The target was a bacterial DUF6922 domain-containing protein.

Target sequence: MEFNKNLFWDVQVETLDLEKHARFIIERVVSRGNRQDWQLLKRVYGKERIRDEAVRIRSLDKKTVSFLSVYLGLEKAEFRCCS

Starting minibinder sequence: SEEEKEEEIRERKRALRDFLDNPGDEEIFENLLFEIYRYVEGDLEIAEKLLSLAKILHEAYKGGKEALPKDVSEEDVEELKSEFARIAEEAFSR

Here is the predicted structure of the unmutated complex.
Amino acid sequence: MEFNKNLFWDVQVETLDLEKHARFIIERVVSRGNRQDWQLLKRVYGKERIRDEAVRIRSLDKKTVSFLSVYLGLEKAEFRCCS
Amino acid sequence: SEEEKEEEIRERKRALRDFLDNPGDEEIFENLLFEIYRYVEGDLEIAEKLLSLAKILHEAYKGGKEALPKDVSEEDVEELKSEFARIAEEAFSR
Repeated sequence: MEFNKNLFWDVQVETLDLEKHARFIIERVVSRGNRQDWQLLKRVYGKERIRDEAVRIRSLDKKTVSFLSVYLGLEKAEFRCCS
Repeated sequence: SEEEKEEEIRERKRALRDFLDNPGDEEIFENLLFEIYRYVEGDLEIAEKLLSLAKILHEAYKGGKEALPKDVSEEDVEELKSEFARIAEEAFSR
């Protein structure tokens, strides 16, 4: 996995599974990732999977929700963090 | 470092230039959204304004004349693009 290891300071990166931990990885990259992490996220999961997981994340800050709302073409109310 | 900071500013400005040259392109639009979101510091209000304007411009150029609201001309879109560019240039230079 080529994501920046600094995103996962609180776990052993070797135990992360791209399918099993998709929501966790997506949350970390959209909240804290750099340009390369973001591009990799899009390549690994695709926009549809990112959308499906992102709406289920329980806690996102306002700026991140604003970005995802525009990127995914969703209303803020569609996000679990905002309902 | 100062050189890393200057490189990031150059990358943001390139993303902006690419978008202004082809606002309807999906990948170019998405790259610009990320630059606004991640790298525009300061007031959240400015970042949200830029995100909103970029979306409006993207939809207008992607959809063409027929996608425009009845009371919005192509000249109105060009004026909006110029205003977006001015605001974004200032925000990206920090």

Every structure and every effect on binding described here was computed rather than measured.

The first step, E30K/Y37E, altered the binder's second helix. E30 had formed salt bridges with target K42 and K47, while Y37 had lain against target K63, T64 and F67 and hydrogen-bonded to the V30 backbone. When the pair was introduced, predicted binding declined sharply. No reliable pose emerged, but a lysine facing lysines and a carboxylate replacing an aromatic ring were both plausible liabilities.

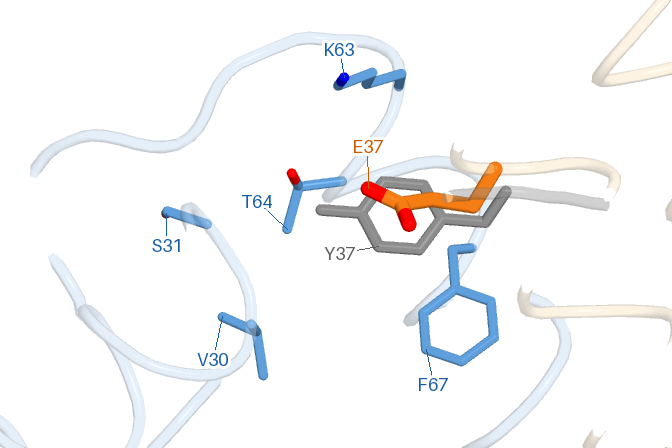
Y37E is shown with target V30, S31, K63, T64 and F67, with the old side chain gray, the new one orange and target residues blue. The close-ups each come from a single predicted structure, whose polar contacts are dashed; only those that persist from model to model count as bonds in the text.

L33E/E35S changed the same helix, where L33 had rested on target F67, V70 and Y71 and E35 had paired with target R35. As a result, much predicted affinity was lost. E33 no longer reached Y71, and S35 only grazed R35. A charge on a hydrophobic patch and the missing salt bridge probably both contributed.

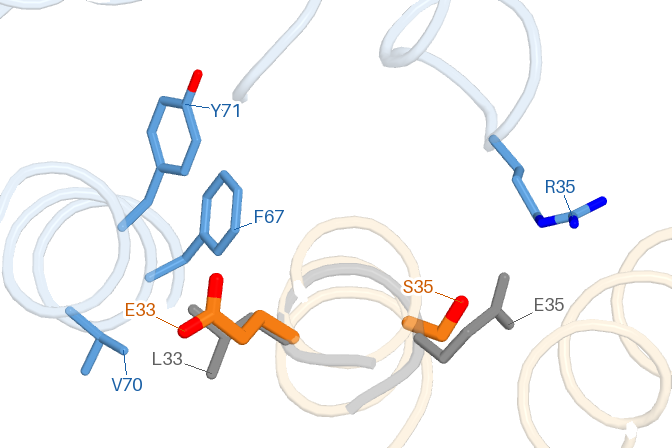
L33E and E35S are shown with target R35, F67, V70 and Y71.

Next came E11D/E30L/F34H/V40P. Target R35 had paired with E11 of the first helix, the target lysines with E30, and target K63 with the backbone of loop residue V40. F34 had nestled among target N34, R35, W38 and F67. Owing to these substitutions, the modelled complex weakened greatly. Its pose was too uncertain to assign a cause.

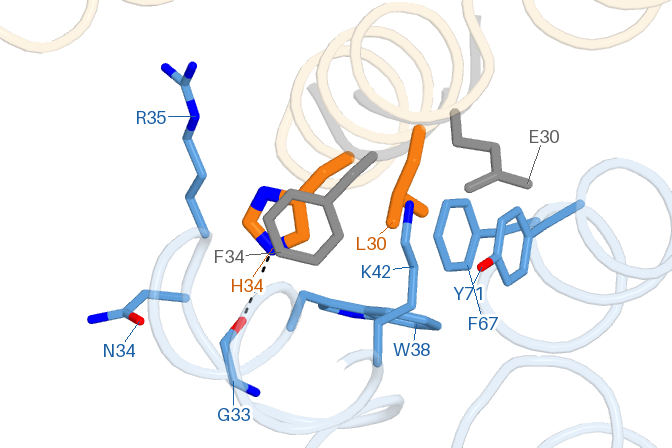
F34H and E30L are shown with target G33, N34, R35, W38, K42, F67 and Y71.

E26H/E48P removed two acids. E26 had paired with target K47, and E48, in the third helix, had engaged target S66 and K76. The change hurt predicted binding severely. H26 scarcely reached K47, and P48 made no lasting contact. Proline, lacking an amide hydrogen, may also have disturbed the helix.

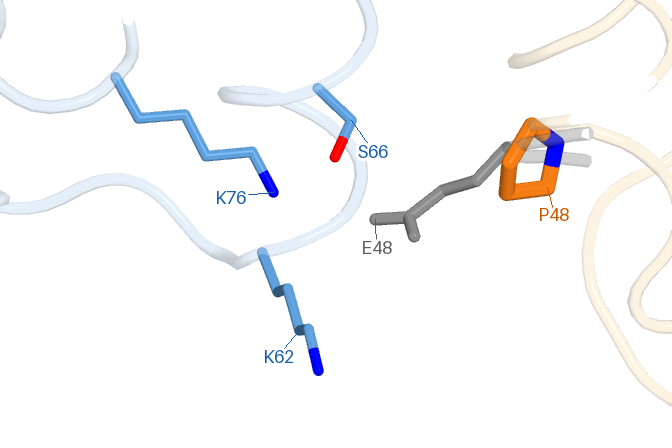
E48P is shown with target K62, S66 and K76.

E30D/F34Y/L51N/K55M revisited the lysine-binding E30 and the nestled F34, along with third-helix residues L51 and K55, which had touched target S66 and V70, respectively. Predicted affinity following this step decreased steeply relative to the current lead, still the starting design. Y34 gained hydrogen bonds to the target backbone, N51 shifted to V70, and M55 hardly met it. D30 lost its salt bridges, suggesting that side-chain reach mattered as well as charge.

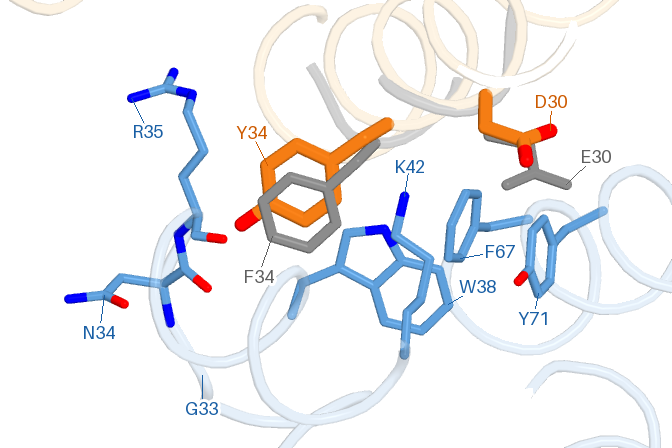
F34Y and E30D are shown with target G33, N34, R35, W38, K42, F67 and Y71.

In F29W/E35Q/R38I/Y39F, all on the second helix, F29 had skimmed target V70, and E35 and Y39 had bound target R35. R38 had hydrogen-bonded to the backbone of target V30, S31 and G33. When these substitutions entered the current lead, modelled binding declined. W29 settled against V70, but the other new residues made no persistent contact. The added bulk apparently could not repay the lost polar bonds.

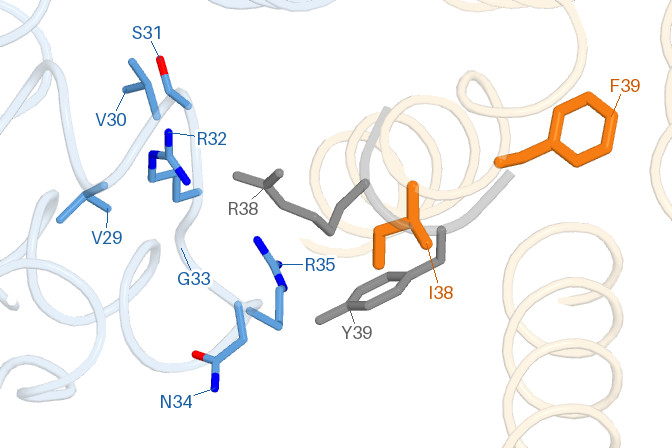
R38I and Y39F are shown with target V29, V30, S31, R32, G33, N34 and R35.

A15I/A47M enlarged two alanines. A15, in the first helix, had made no regular contact, and A47, in the third, had only brushed target K63. As a result, predicted affinity was gained, and this design became the current lead. I15 leaned on target R35 and M47 on K63, although binder V40 lost its backbone bond to K63. Arginine and lysine have long hydrocarbon stems, and covering them probably supplied the gain, whose division between the substitutions remained unknown.

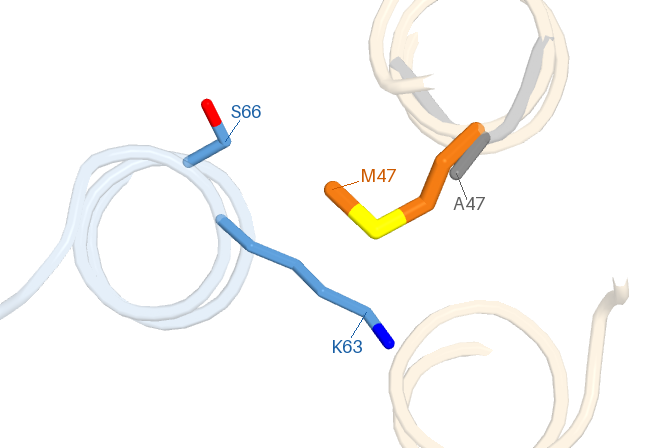
A47M is shown with target K63 and S66.

E30M/F34Y/E48Y/L51E followed. E30 and E48 had held target lysines, F34 had adjoined target W38 and F67, and L51 had touched target S66. Owing to this set, the predicted complex weakened markedly. M30 spread over target F67, V70 and Y71, and Y34 again bonded to the target backbone, but Y48 and E51 contributed little contact. The lost salt bridges likely outweighed these additions.

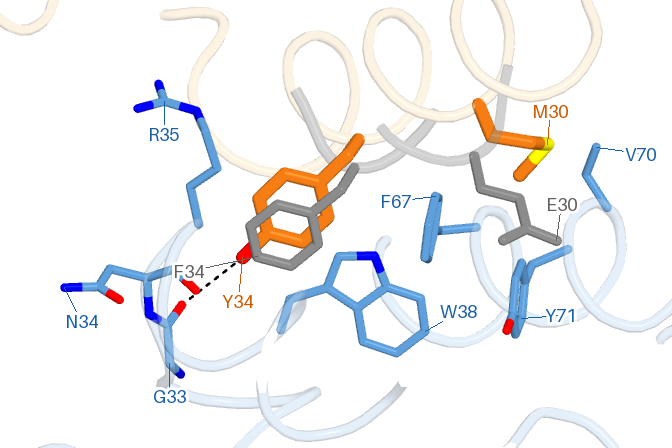
F34Y and E30M are shown with target G33, N34, R35, W38, F67, V70 and Y71.

In E8A/E26Q/L33I/L44I, first-helix E8 had paired with target R35 in the current lead, and E26 with target K47. L33 had covered the hydrophobic patch, and third-helix L44 had lain along target K62 and K63. The change was roughly neutral for predicted binding and was not retained. Both isoleucines preserved the leucines' contacts. Both salt bridges disappeared, which suggested that they were dispensable.

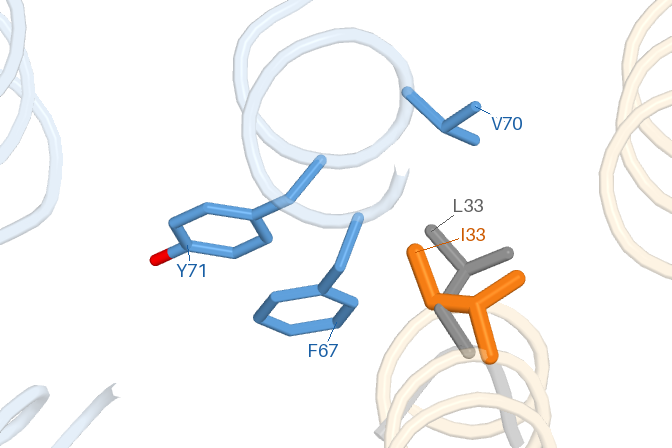
L33I is shown with target F67, V70 and Y71.

E30M/M47W replaced the glutamate facing target K42 and K47 and the methionine on target K63. Against the current lead, computed affinity following this step decreased greatly. W47 reached target K63, S66 and F67, while binder F34 lost F67 and M30 kept only target Y71. Crowding by tryptophan, the missing charge, or both could have been responsible.

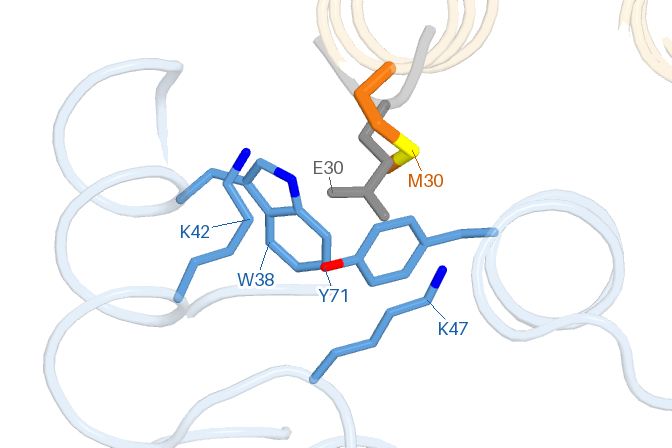
E30M is shown with target W38, K42, K47 and Y71.

F34M/Y37N exchanged the rings on either side of target F67, of which F34 had also met target N34, R35 and W38, and Y37 target V30, K63 and T64. When the pair was introduced, predicted binding declined sharply. M34 shifted from N34 and R35 toward target Y71, and N37 lost V30 and T64. Flexible or small side chains seemed to fill this surface less well than rings.

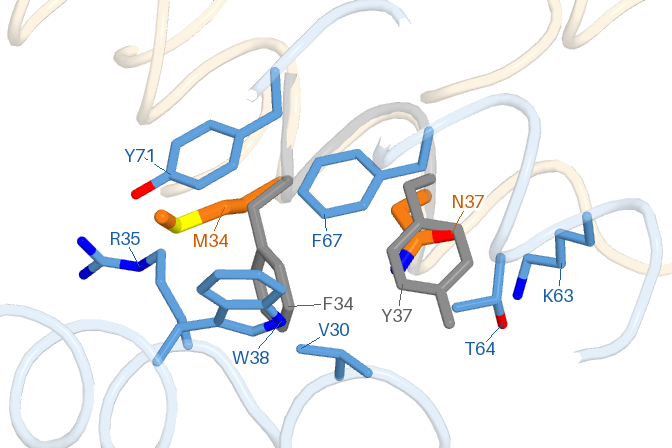
F34M and Y37N are shown with target V30, R35, W38, K63, T64, F67 and Y71.

Y37D/R38L altered neighbors that had both hydrogen-bonded to the target backbone at V30, with R38 also reaching S31 and G33. As a result, a large share of modelled affinity was lost. D37 formed a salt bridge with target K63, and L38 moved against target N34 and R35, but the bonds to the V30–G33 stretch vanished. A new ion pair was apparently a poor substitute for the ring and those bonds.

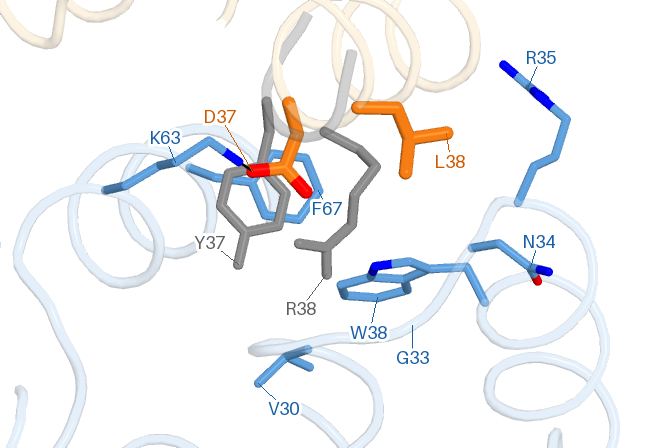
Y37D and R38L are shown with target V30, G33, N34, R35, W38, K63 and F67.

In R12M/L33E, first-helix R12 had only skirted target R35, whereas L33 had sat on target F67, V70 and Y71. Owing to the pair, the computed complex weakened greatly. M12 made no stable contact, E33 largely withdrew from the patch, and binder E26 and E30 lost target K47. As in the earlier L33E design, the cost of burying a carboxylate was the likely explanation.

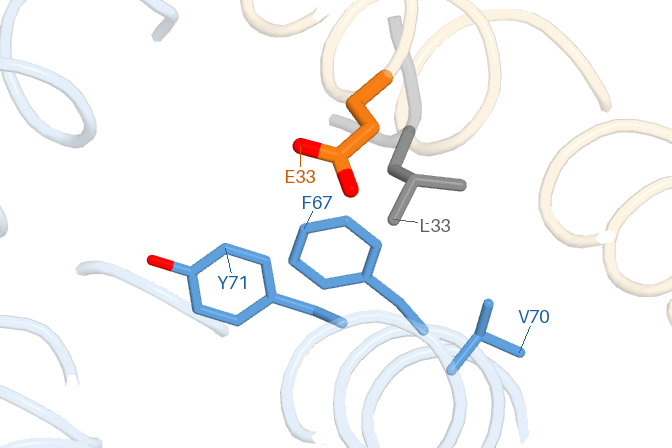
L33E is shown with target F67, V70 and Y71.

E27L/L33I/R38Y/E48A combined a position without regular contacts, E27, with L33 on the hydrophobic patch, R38 at the target backbone and E48 at target S66 and K76. The change hurt predicted binding badly. L27 and A48 stood clear of the target, and Y38 shifted toward target N34, R35 and W38. Since I33 kept its contacts and had been tolerated before, suspicion fell mainly on positions 38 and 48.

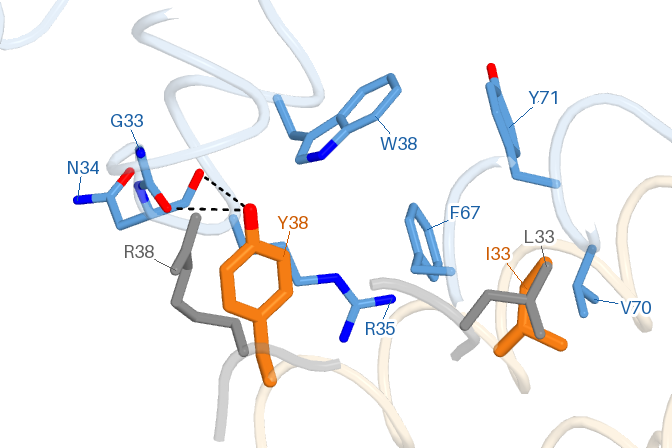
R38Y and L33I are shown with target G33, N34, R35, W38, F67, V70 and Y71.

F34L/E48R replaced the ring among target N34, R35, W38 and F67 and the acid paired with target K76. Relative to the current lead, expected affinity following this step decreased. L34 retained only W38 and F67. R48 still hydrogen-bonded to target S66 but brought positive charge near K76, so reduced packing and repulsion were both plausible causes.

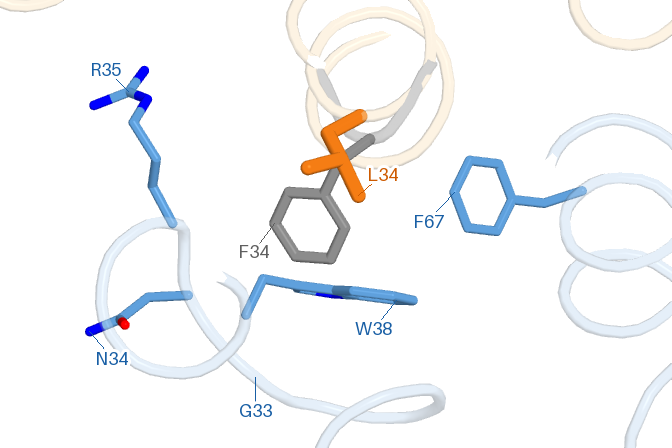
F34L is shown with target G33, N34, R35, W38 and F67.

In F29Y/Y37H/R38K/F92L, F29 had grazed target V70, and fourth-helix F92 had made no regular contact. Y37 had lain on target K63, T64 and F67 and, like R38, had bonded to the backbone around target V30. When these substitutions were introduced, predicted binding improved, giving a new current lead. H37 kept the ring packing and backbone bonds, though not the hydrogen bond to T64. K38 held only the target G33 backbone, Y29 and L92 added no contact, and binder V40 regained its bond to K63. The contacts did not clearly explain the gain, but suggested that a compact ring and a basic neighbor suited this site.

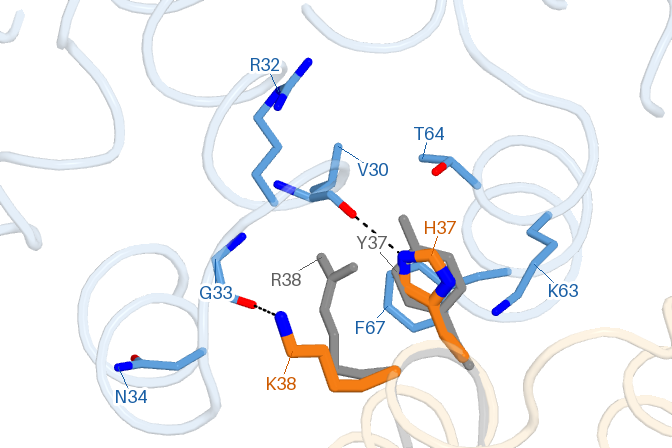
Y37H and R38K are shown with target V30, R32, G33, N34, K63, T64 and F67.

This design was the best overall. It carried A15I/F29Y/Y37H/R38K/A47M/F92L and was predicted to bind far better than the starting design, with a confidently modelled interface.

Final sequence: SEEEKEEEIRERKRILRDFLDNPGDEEIYENLLFEIHKYVEGDLEIMEKLLSLAKILHEAYKGGKEALPKDVSEEDVEELKSEFARIAEEALSR

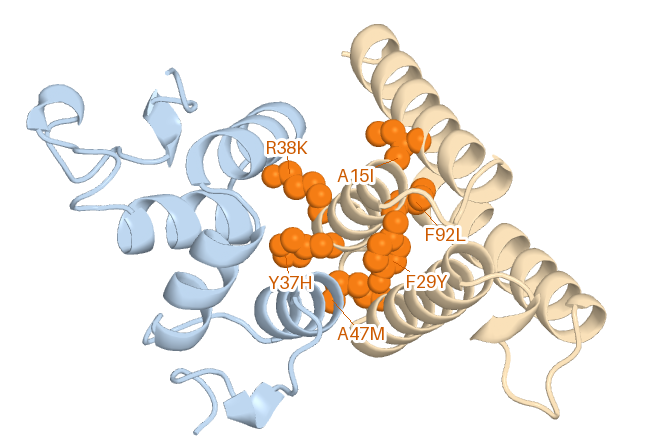
The whole final complex is shown with the target pale blue, the binder pale orange and the side chains that differ from the start as orange spheres.

Since substitutions always came in groups, the preferences at single positions remained inferences. On the binder's second helix, the predictions favored leucine or isoleucine at 33 against target F67, V70 and Y71, and phenylalanine at 34 against target W38 and F67. They favored histidine or tyrosine at 37, able both to pack and to hydrogen-bond, and lysine or arginine at 38 to reach the target backbone near G33.

Around this core, they favored glutamate at 30 for target K42 and K47, at 48 for target S66 and K76, and, less certainly, at 35 for target R35. Isoleucine at 15 and methionine at 47 suited the stems of target R35 and K63, while the acids at 8 and 26 appeared optional. They disfavored designs with an acid at 33, a ringless residue at 37, a hydrophobic or aromatic residue at 38, proline in the third helix, or any tested replacement of E30, F34 or E48.